# Tuning a helical minibinder against a polymer-forming cytoskeletal protein

The target, a polymer-forming cytoskeletal protein from Caudoviricetes: MTSIDSYVQEAGTIDDNVNVVDGGSLVLGGMITGTLVVHQGGNATVNGMVSHLHVLSGGSAELAGTCTGTVTNEGNLRVVGVVSGSLTTAEGAHTSIAAGAIVDGRRH

The starting 70-residue minibinder: STLKEMRKMGLILIKFLSQSEGNEETVKSMLHTYISMTTEEQQKVVAEVFKEQGKERFARLMKEVAEEMQ

The two are predicted to dock like this:
Amino acid sequence: MTSIDSYVQEAGTIDDNVNVVDGGSLVLGGMITGTLVVHQGGNATVNGMVSHLHVLSGGSAELAGTCTGTVTNEGNLRVVGVVSGSLTTAEGAHTSIAAGAIVDGRRH
Amino acid sequence: STLKEMRKMGLILIKFLSQSEGNEETVKSMLHTYISMTTEEQQKVVAEVFKEQGKERFARLMKEVAEEMQ
Repeated sequence: MTSIDSYVQEAGTIDDNVNVVDGGSLVLGGMITGTLVVHQGGNATVNGMVSHLHVLSGGSAELAGTCTGTVTNEGNLRVVGVVSGSLTTAEGAHTSIAAGAIVDGRRH
Repeated sequence: STLKEMRKMGLILIKFLSQSEGNEETVKSMLHTYISMTTEEQQKVVAEVFKEQGKERFARLMKEVAEEMQ
């Protein structure tokens, strides 16, 4: 379990789940083989790859790379790249999907 | 990155691509992401891993995507 509570740029592979907590900001150019969880007050920009992405209420993320599995959004999410699995947006959460993004095998 | 790390990345990528193997557009999009985040040296090593693991279709698709990005 890796927790990020400051500004981090990661270009390598993290073979674990990753939590971006309050005050944390992650710019991922590499891979997370587990689930990236963005907590309240956390922020993530995914230019690389994650297996799963979970944005909690009060968290914020942009997915410009690829989520190879599922995305669950309970906060604020912008999808520019690819979600290979399902994308679920909770009541009260906000997901924007850019033109050309691929979600669940369908181009938008 | 060491050769061992680059080869491990190839095995992980096979696992990810295989989950979407029936959807060529999705596989190519995942390869596009991979190419954009890596060097030619890393890509060459991973293509070799694809071939060693009997995933020649993934190696062919990666070459196609790389050429389309030029």

The site is mostly loops. Target M31 and M49 offer a hydrophobic patch, bordered by glycines (G30, G48, G65) and small hydroxyl-bearing residues (T33, S51, T66, T68, S84). Helices 1 and 2 of the binder cover this surface, with salt bridges from binder K8 to target D15 and from binder E25 to target R107.

All structures and binding outcomes here are computed, not measured. Each mutant is compared with the parent, meaning the best design so far, and a mutation is carried forward only where I say so.

## Helix 1 around target T68

Q19H replaces a helix 1 glutamine that only grazes target T68. Set against the parent for predicted binding, the advantage goes to the parent. The histidine cannot be placed with confidence, so the contacts offer no explanation.

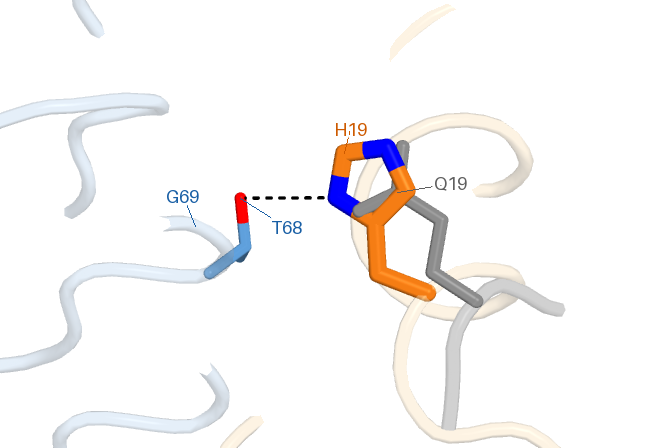
Q19H beside target T68 and G69, with the old side chain in gray, the new one in orange and target residues in blue. Here and below, any dashes link polar atoms that lie close in one sampled model; the text goes by what most predictions agree on, which may be fewer bonds.

F16W changes the helix 1 phenylalanine resting on target M31, S51 and T68. On this target it is a probable improvement, and a large one, so it becomes the parent. Tryptophan keeps target M31 and T68 and trades S51 for I32 and M49, suggesting that the larger ring covers the hydrophobic patch more fully. Elsewhere, binder I12 reaches target M31, binder M30 meets target T66, and binder N23 hydrogen-bonds to the backbone of target G105.

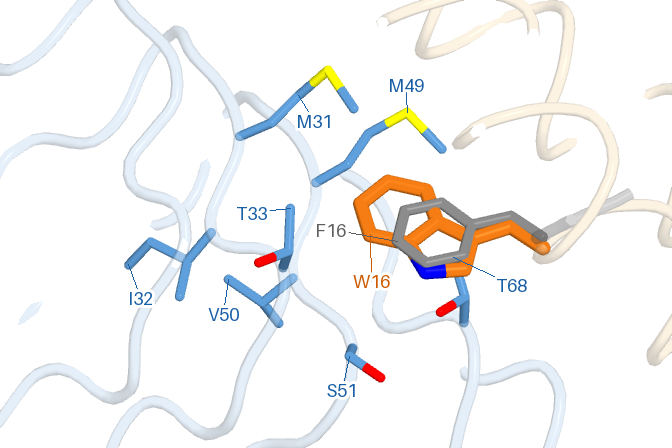
F16W among target M31, I32, M49, S51 and T68.

## Helix 2 and the methionine patch

T26V alters a helix 2 threonine lying against target S84. The mutant's predicted affinity stays about level with the parent's, and threonine remains. Valine, similar in shape, still sits on target S84, although binder M30 loses target T66. The hydroxyl at position 26 seems to contribute little.

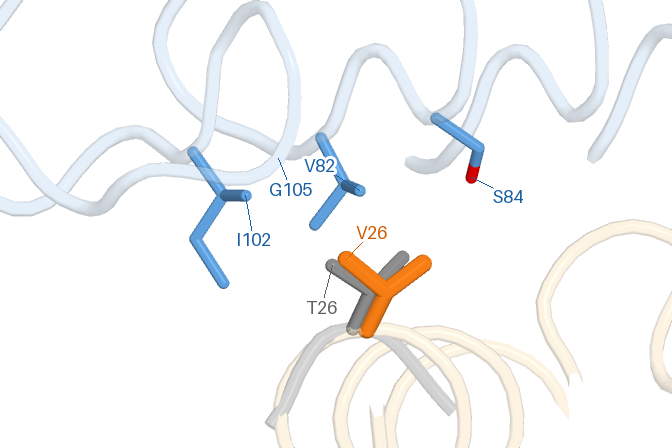
T26V near target V82, S84 and I102.

W16Y swaps out the tryptophan spanning target M31, I32, M49 and T68. In terms of modelled binding, it makes the binder far inferior to the parent. Tyrosine holds target M31 and T68 and hydrogen-bonds to S51, but lets go of I32 and M49. Binder I12 and M30 also shed contacts. A new polar bond apparently cannot repay the lost hydrophobic coverage.

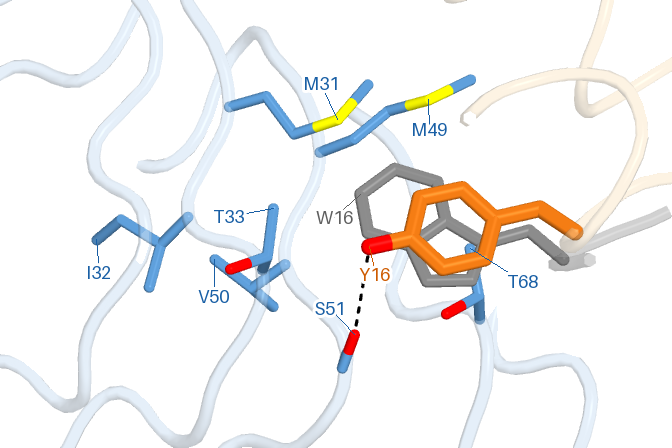
W16Y with target M31, I32, M49, S51 and T68.

S29L replaces a helix 2 serine that skims target T66, V82, I102 and R107. For binding, the mutation is predicted to be harmful. Leucine does settle against target V82 and I102, but binder E25, T26 and M30 lose their packing on target I102, S84 and T66, respectively. The added bulk may prop the helix away from the surface.

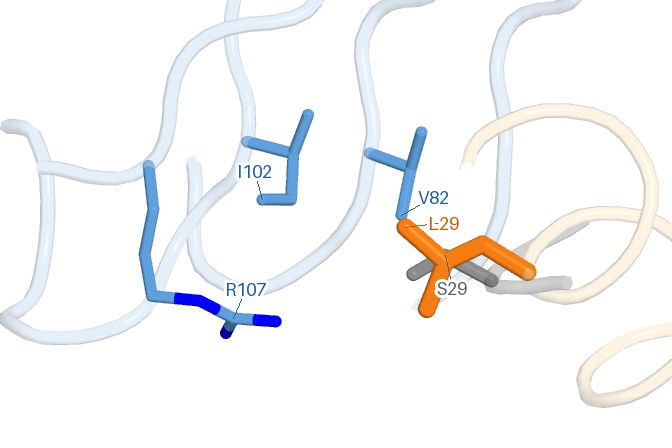
S29L facing target V82, I102 and R107.

T33E changes the binder's helix 2 threonine that nestles against target G48, M49, G65 and T66 and hydrogen-bonds to T66. Mutant versus parent in computed binding: a large advantage to the parent. Glutamate retains only target M49, and binder I12, L13 and M30 lose contacts, though binder Y34 gains target M31. A long, charged side chain probably cannot fit so close to the backbone of these glycine loops.

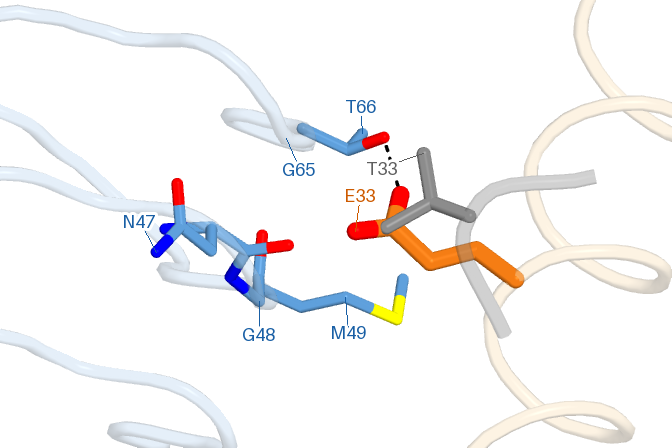
T33E at target G48, M49, G65 and T66.

S29A trims the serine lying loosely by target T66, V82, I102 and R107. The prediction is a probable improvement, and the mutation joins F16W in the parent. Alanine only brushes target T66, V82 and I102, while binder I12 loses target M31 and T33, so the contacts don't explain the gain. Alanine may help by stabilizing the helix and removing a poorly paired hydroxyl without adding bulk.

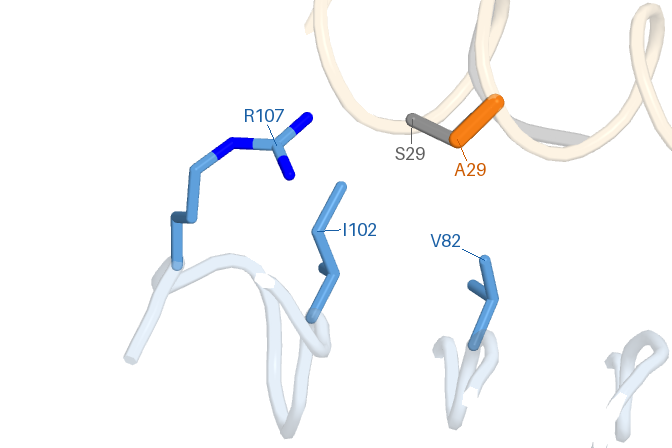
S29A alongside target V82, I102 and R107.

## The polar rim

E25H replaces the helix 2 glutamate that leans on target I102 and R107 and forms the salt bridge with R107. This mutant's expected affinity sinks below the parent's. Histidine keeps target I102 and hydrogen-bonds to R107, and binder I12 regains target T33. A mostly neutral ring is likely a poorer partner for arginine than a carboxylate is.

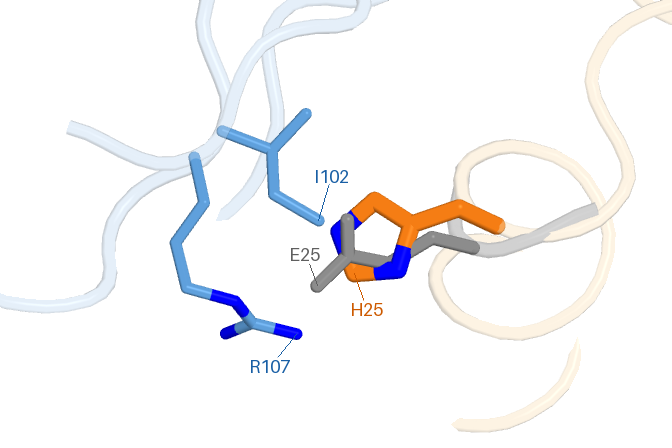
E25H opposite target I102 and R107.

Q19Y changes a glutamine that, in the current parent, hydrogen-bonds to the backbone of target T68. For binding, the prediction makes this mutant inferior to the parent. Tyrosine finds no lasting contact, and a hydrogen bond from binder W16 to target T68 disappears too. Together with Q19H, this suggests that a flexible amide suits this edge better than a ring.

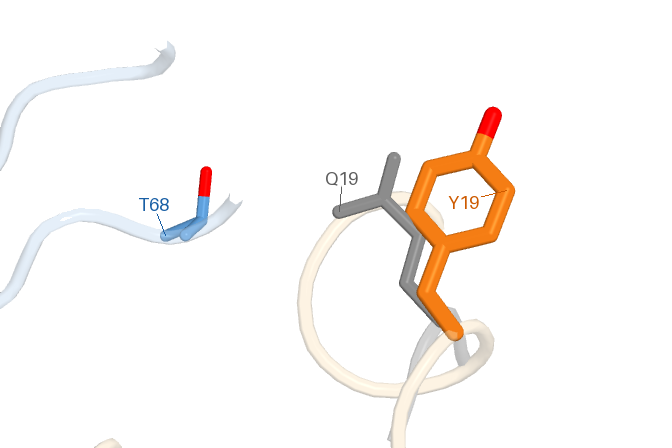
Q19Y next to target T68.

## Over target M31 and M49

L13Q puts an amide in place of the helix 1 leucine touching target M49. The computed effect on binding is very harmful. Glutamine contacts target M31 instead, and the pose shifts: binder K8 loses its salt bridge and binder M9 leaves target M31, while binder W16, T26 and A29 pick up target V50, I102 and V82, respectively. The leucine's hydrophobic contact plausibly holds helix 1 in register.

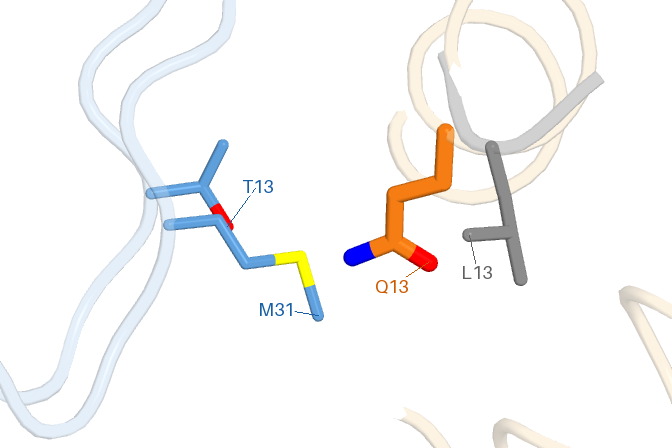
L13Q near target T13 and M31, with the old binder laid onto the new pose.

W16Q removes the indole that now covers target M31, T33, M49, S51 and T68 and hydrogen-bonds to T68. Comparing predicted binding, the parent has the advantage. Glutamine touches only target T68, although binder S20 and M30 both gain contact with target S84. As with phenylalanine and tyrosine, the likely shortfall is a failure to bridge the two target methionines.

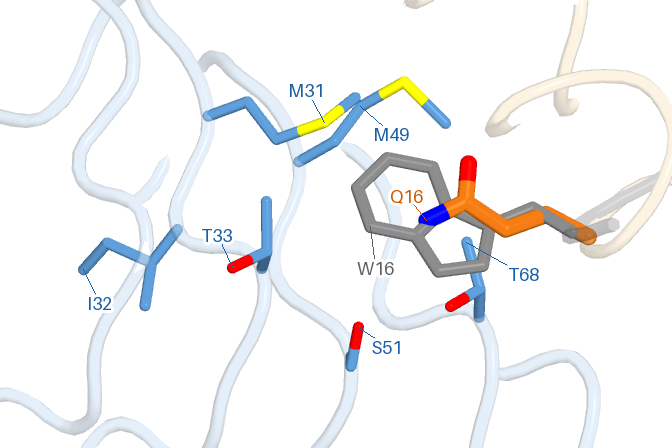
W16Q amid target M31, T33, M49, S51 and T68.

Y34F takes the hydroxyl off a helix 2 tyrosine that scarcely reaches target M49. On the target, this is a probable improvement, and it is carried forward. Phenylalanine rests on target M31, binder I12 recovers target T33, and binder W16 recovers target I32. A wholly nonpolar ring presumably settles more easily beside the methionines.

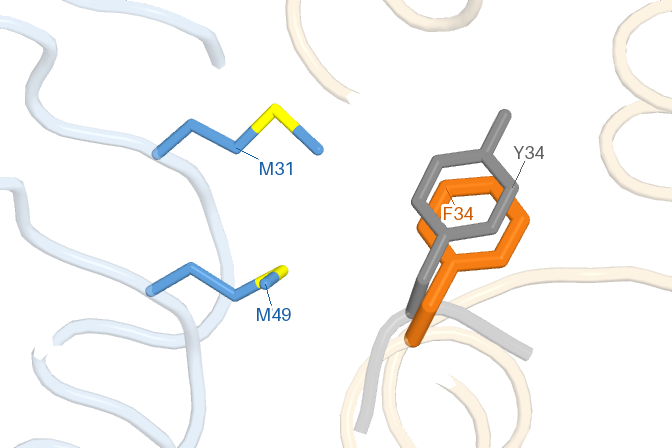
Y34F by target M31 and M49.

## The flanks and the glycine loops

A29L enlarges the alanine that lightly touches target T66, V82 and I102. The mutant's modelled affinity falls below the parent's. Leucine again presses on target V82 and I102, while binder W16 loses target T33. Both leucine mutants gain contacts locally and lose them elsewhere, which suggests there is little room here.

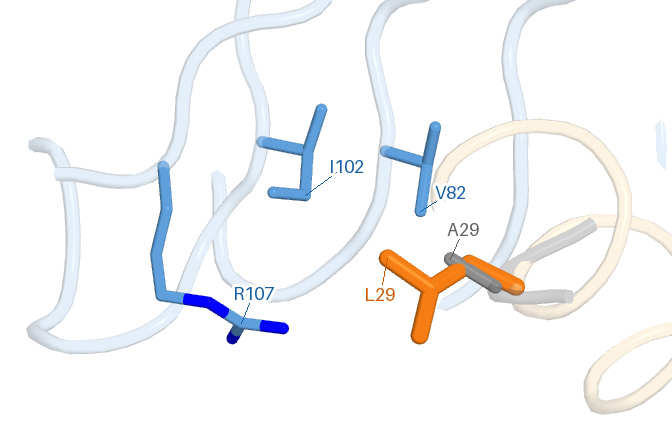
A29L against target V82, I102 and R107.

I12M exchanges the helix 1 isoleucine sitting on target T33. In predicted binding, it leaves the binder inferior to the parent. Methionine touches the same residue, and binder W16 loses target I32. That small change explains little, though a more flexible side chain may be a poorer brace for the tryptophan one turn away.

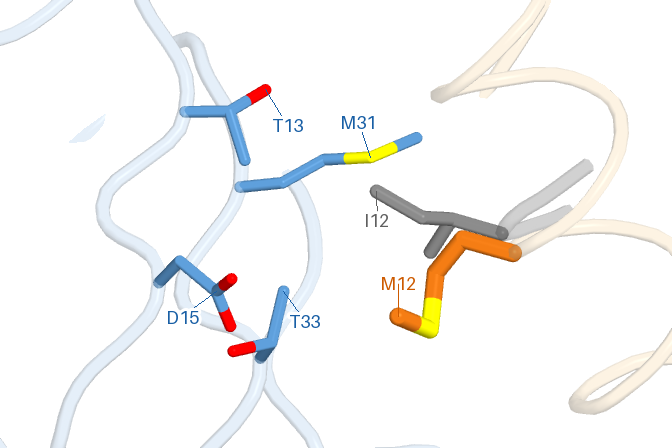
I12M with target T13, D15, M31 and T33.

T33H replaces the binder threonine tucked against target G48, M49, G65 and T66. For binding, it is expected to be very harmful. Histidine keeps target G48, G65 and the hydrogen bond to T66, and even adds one to the backbone of target N47. However, it gives up target M49, and binder W16 loses target I32. Read alongside T33E, this implies that a compact fit matters more here than extra hydrogen bonding.

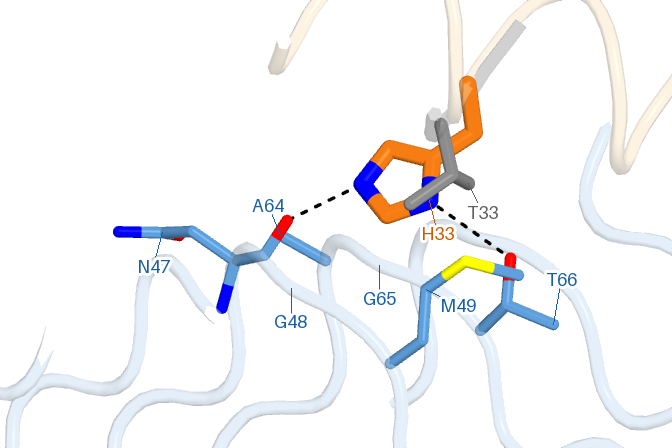
T33H among target N47, G48, M49, G65 and T66.

M30S shortens the helix 2 methionine lying across target T66 and T68. Mutant against parent, the computed binding advantage is the parent's. Serine makes only glancing contact with target M49, T66, V82 and S84. Binder W16 loses its hydrogen bond, and binder F34 leaves target M31 as binder I12 gains it. The long side chain probably fills space that supports its neighbors.

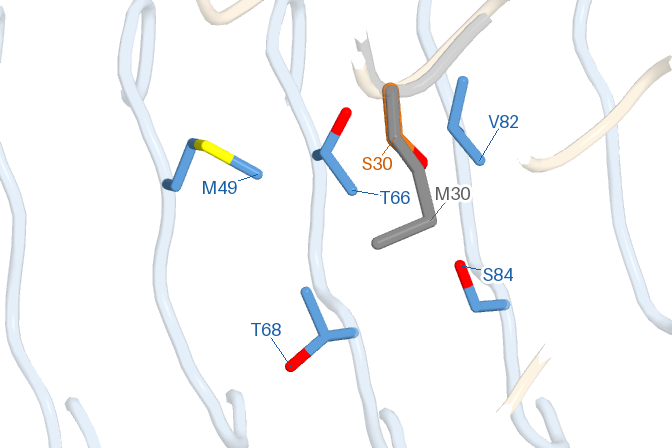
M30S near target M49, T66, T68, V82 and S84.

M37Y changes the helix 2 methionine covering target G30, M31, G48 and M49. The prediction is a probable wash, so methionine stays. Tyrosine trades target M31 for G29 and keeps the rest, while binder I12 gains target M31 and binder M30 loses target T66. This glycine-rich surface seems to accept either a flexible chain or a flat ring.

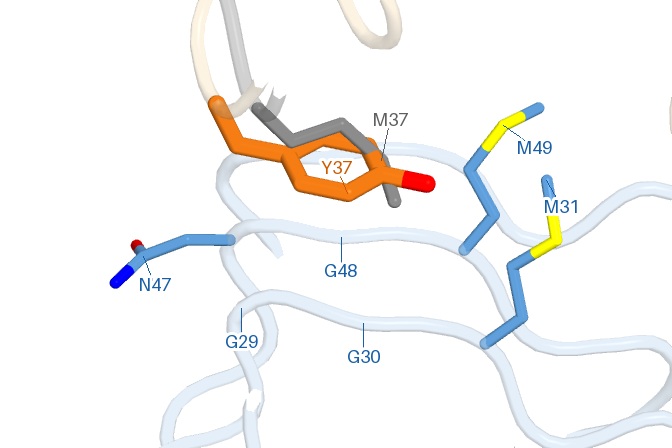
M37Y over target G29, G30, M31, G48 and M49.

## The whole interface

The best design overall is F16W/S29A/Y34F, which has a confidently modelled interface and is predicted to bind far better than the start.

Its sequence: STLKEMRKMGLILIKWLSQSEGNEETVKAMLHTFISMTTEEQQKVVAEVFKEQGKERFARLMKEVAEEMQ

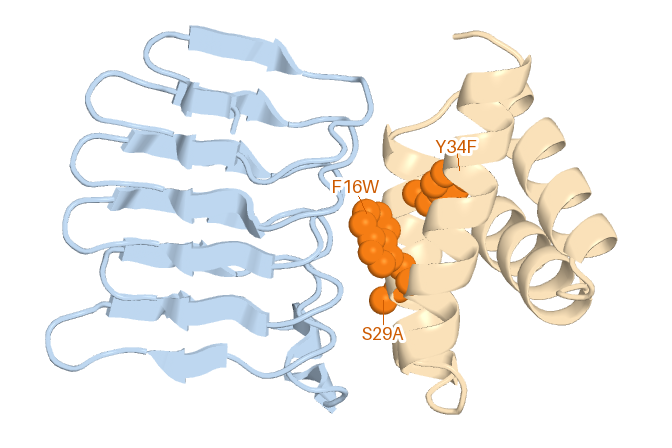
The final complex, with the target in pale blue, the binder in pale orange and the side chains changed by F16W/S29A/Y34F as orange spheres.

The predictions favor hydrophobic coverage of target M31 and M49. On the binder, that means tryptophan at 16, leucine at 13 and phenylalanine at 34, supported by I12 and M30. Along helix 2, they favor small residues where the fit seems close: threonine at 33 against the glycine loops, and alanine at 29 opposite target V82 and I102. At the rim, they prefer glutamate at 25 for target R107 and glutamine at 19 near target T68. Binder K8 keeps its salt bridge to target D15, but no mutant tests that position.

Binder position 26 appears to tolerate valine, and 37 tyrosine. The changes to avoid, according to the predictions, are glutamine at 13, smaller side chains at 16 or 30, added bulk at 29 or 33, methionine at 12, rings at 19 and loss of the charge at 25. Check the whole interface after each mutation, because a new contact in one place often comes with a loss in another.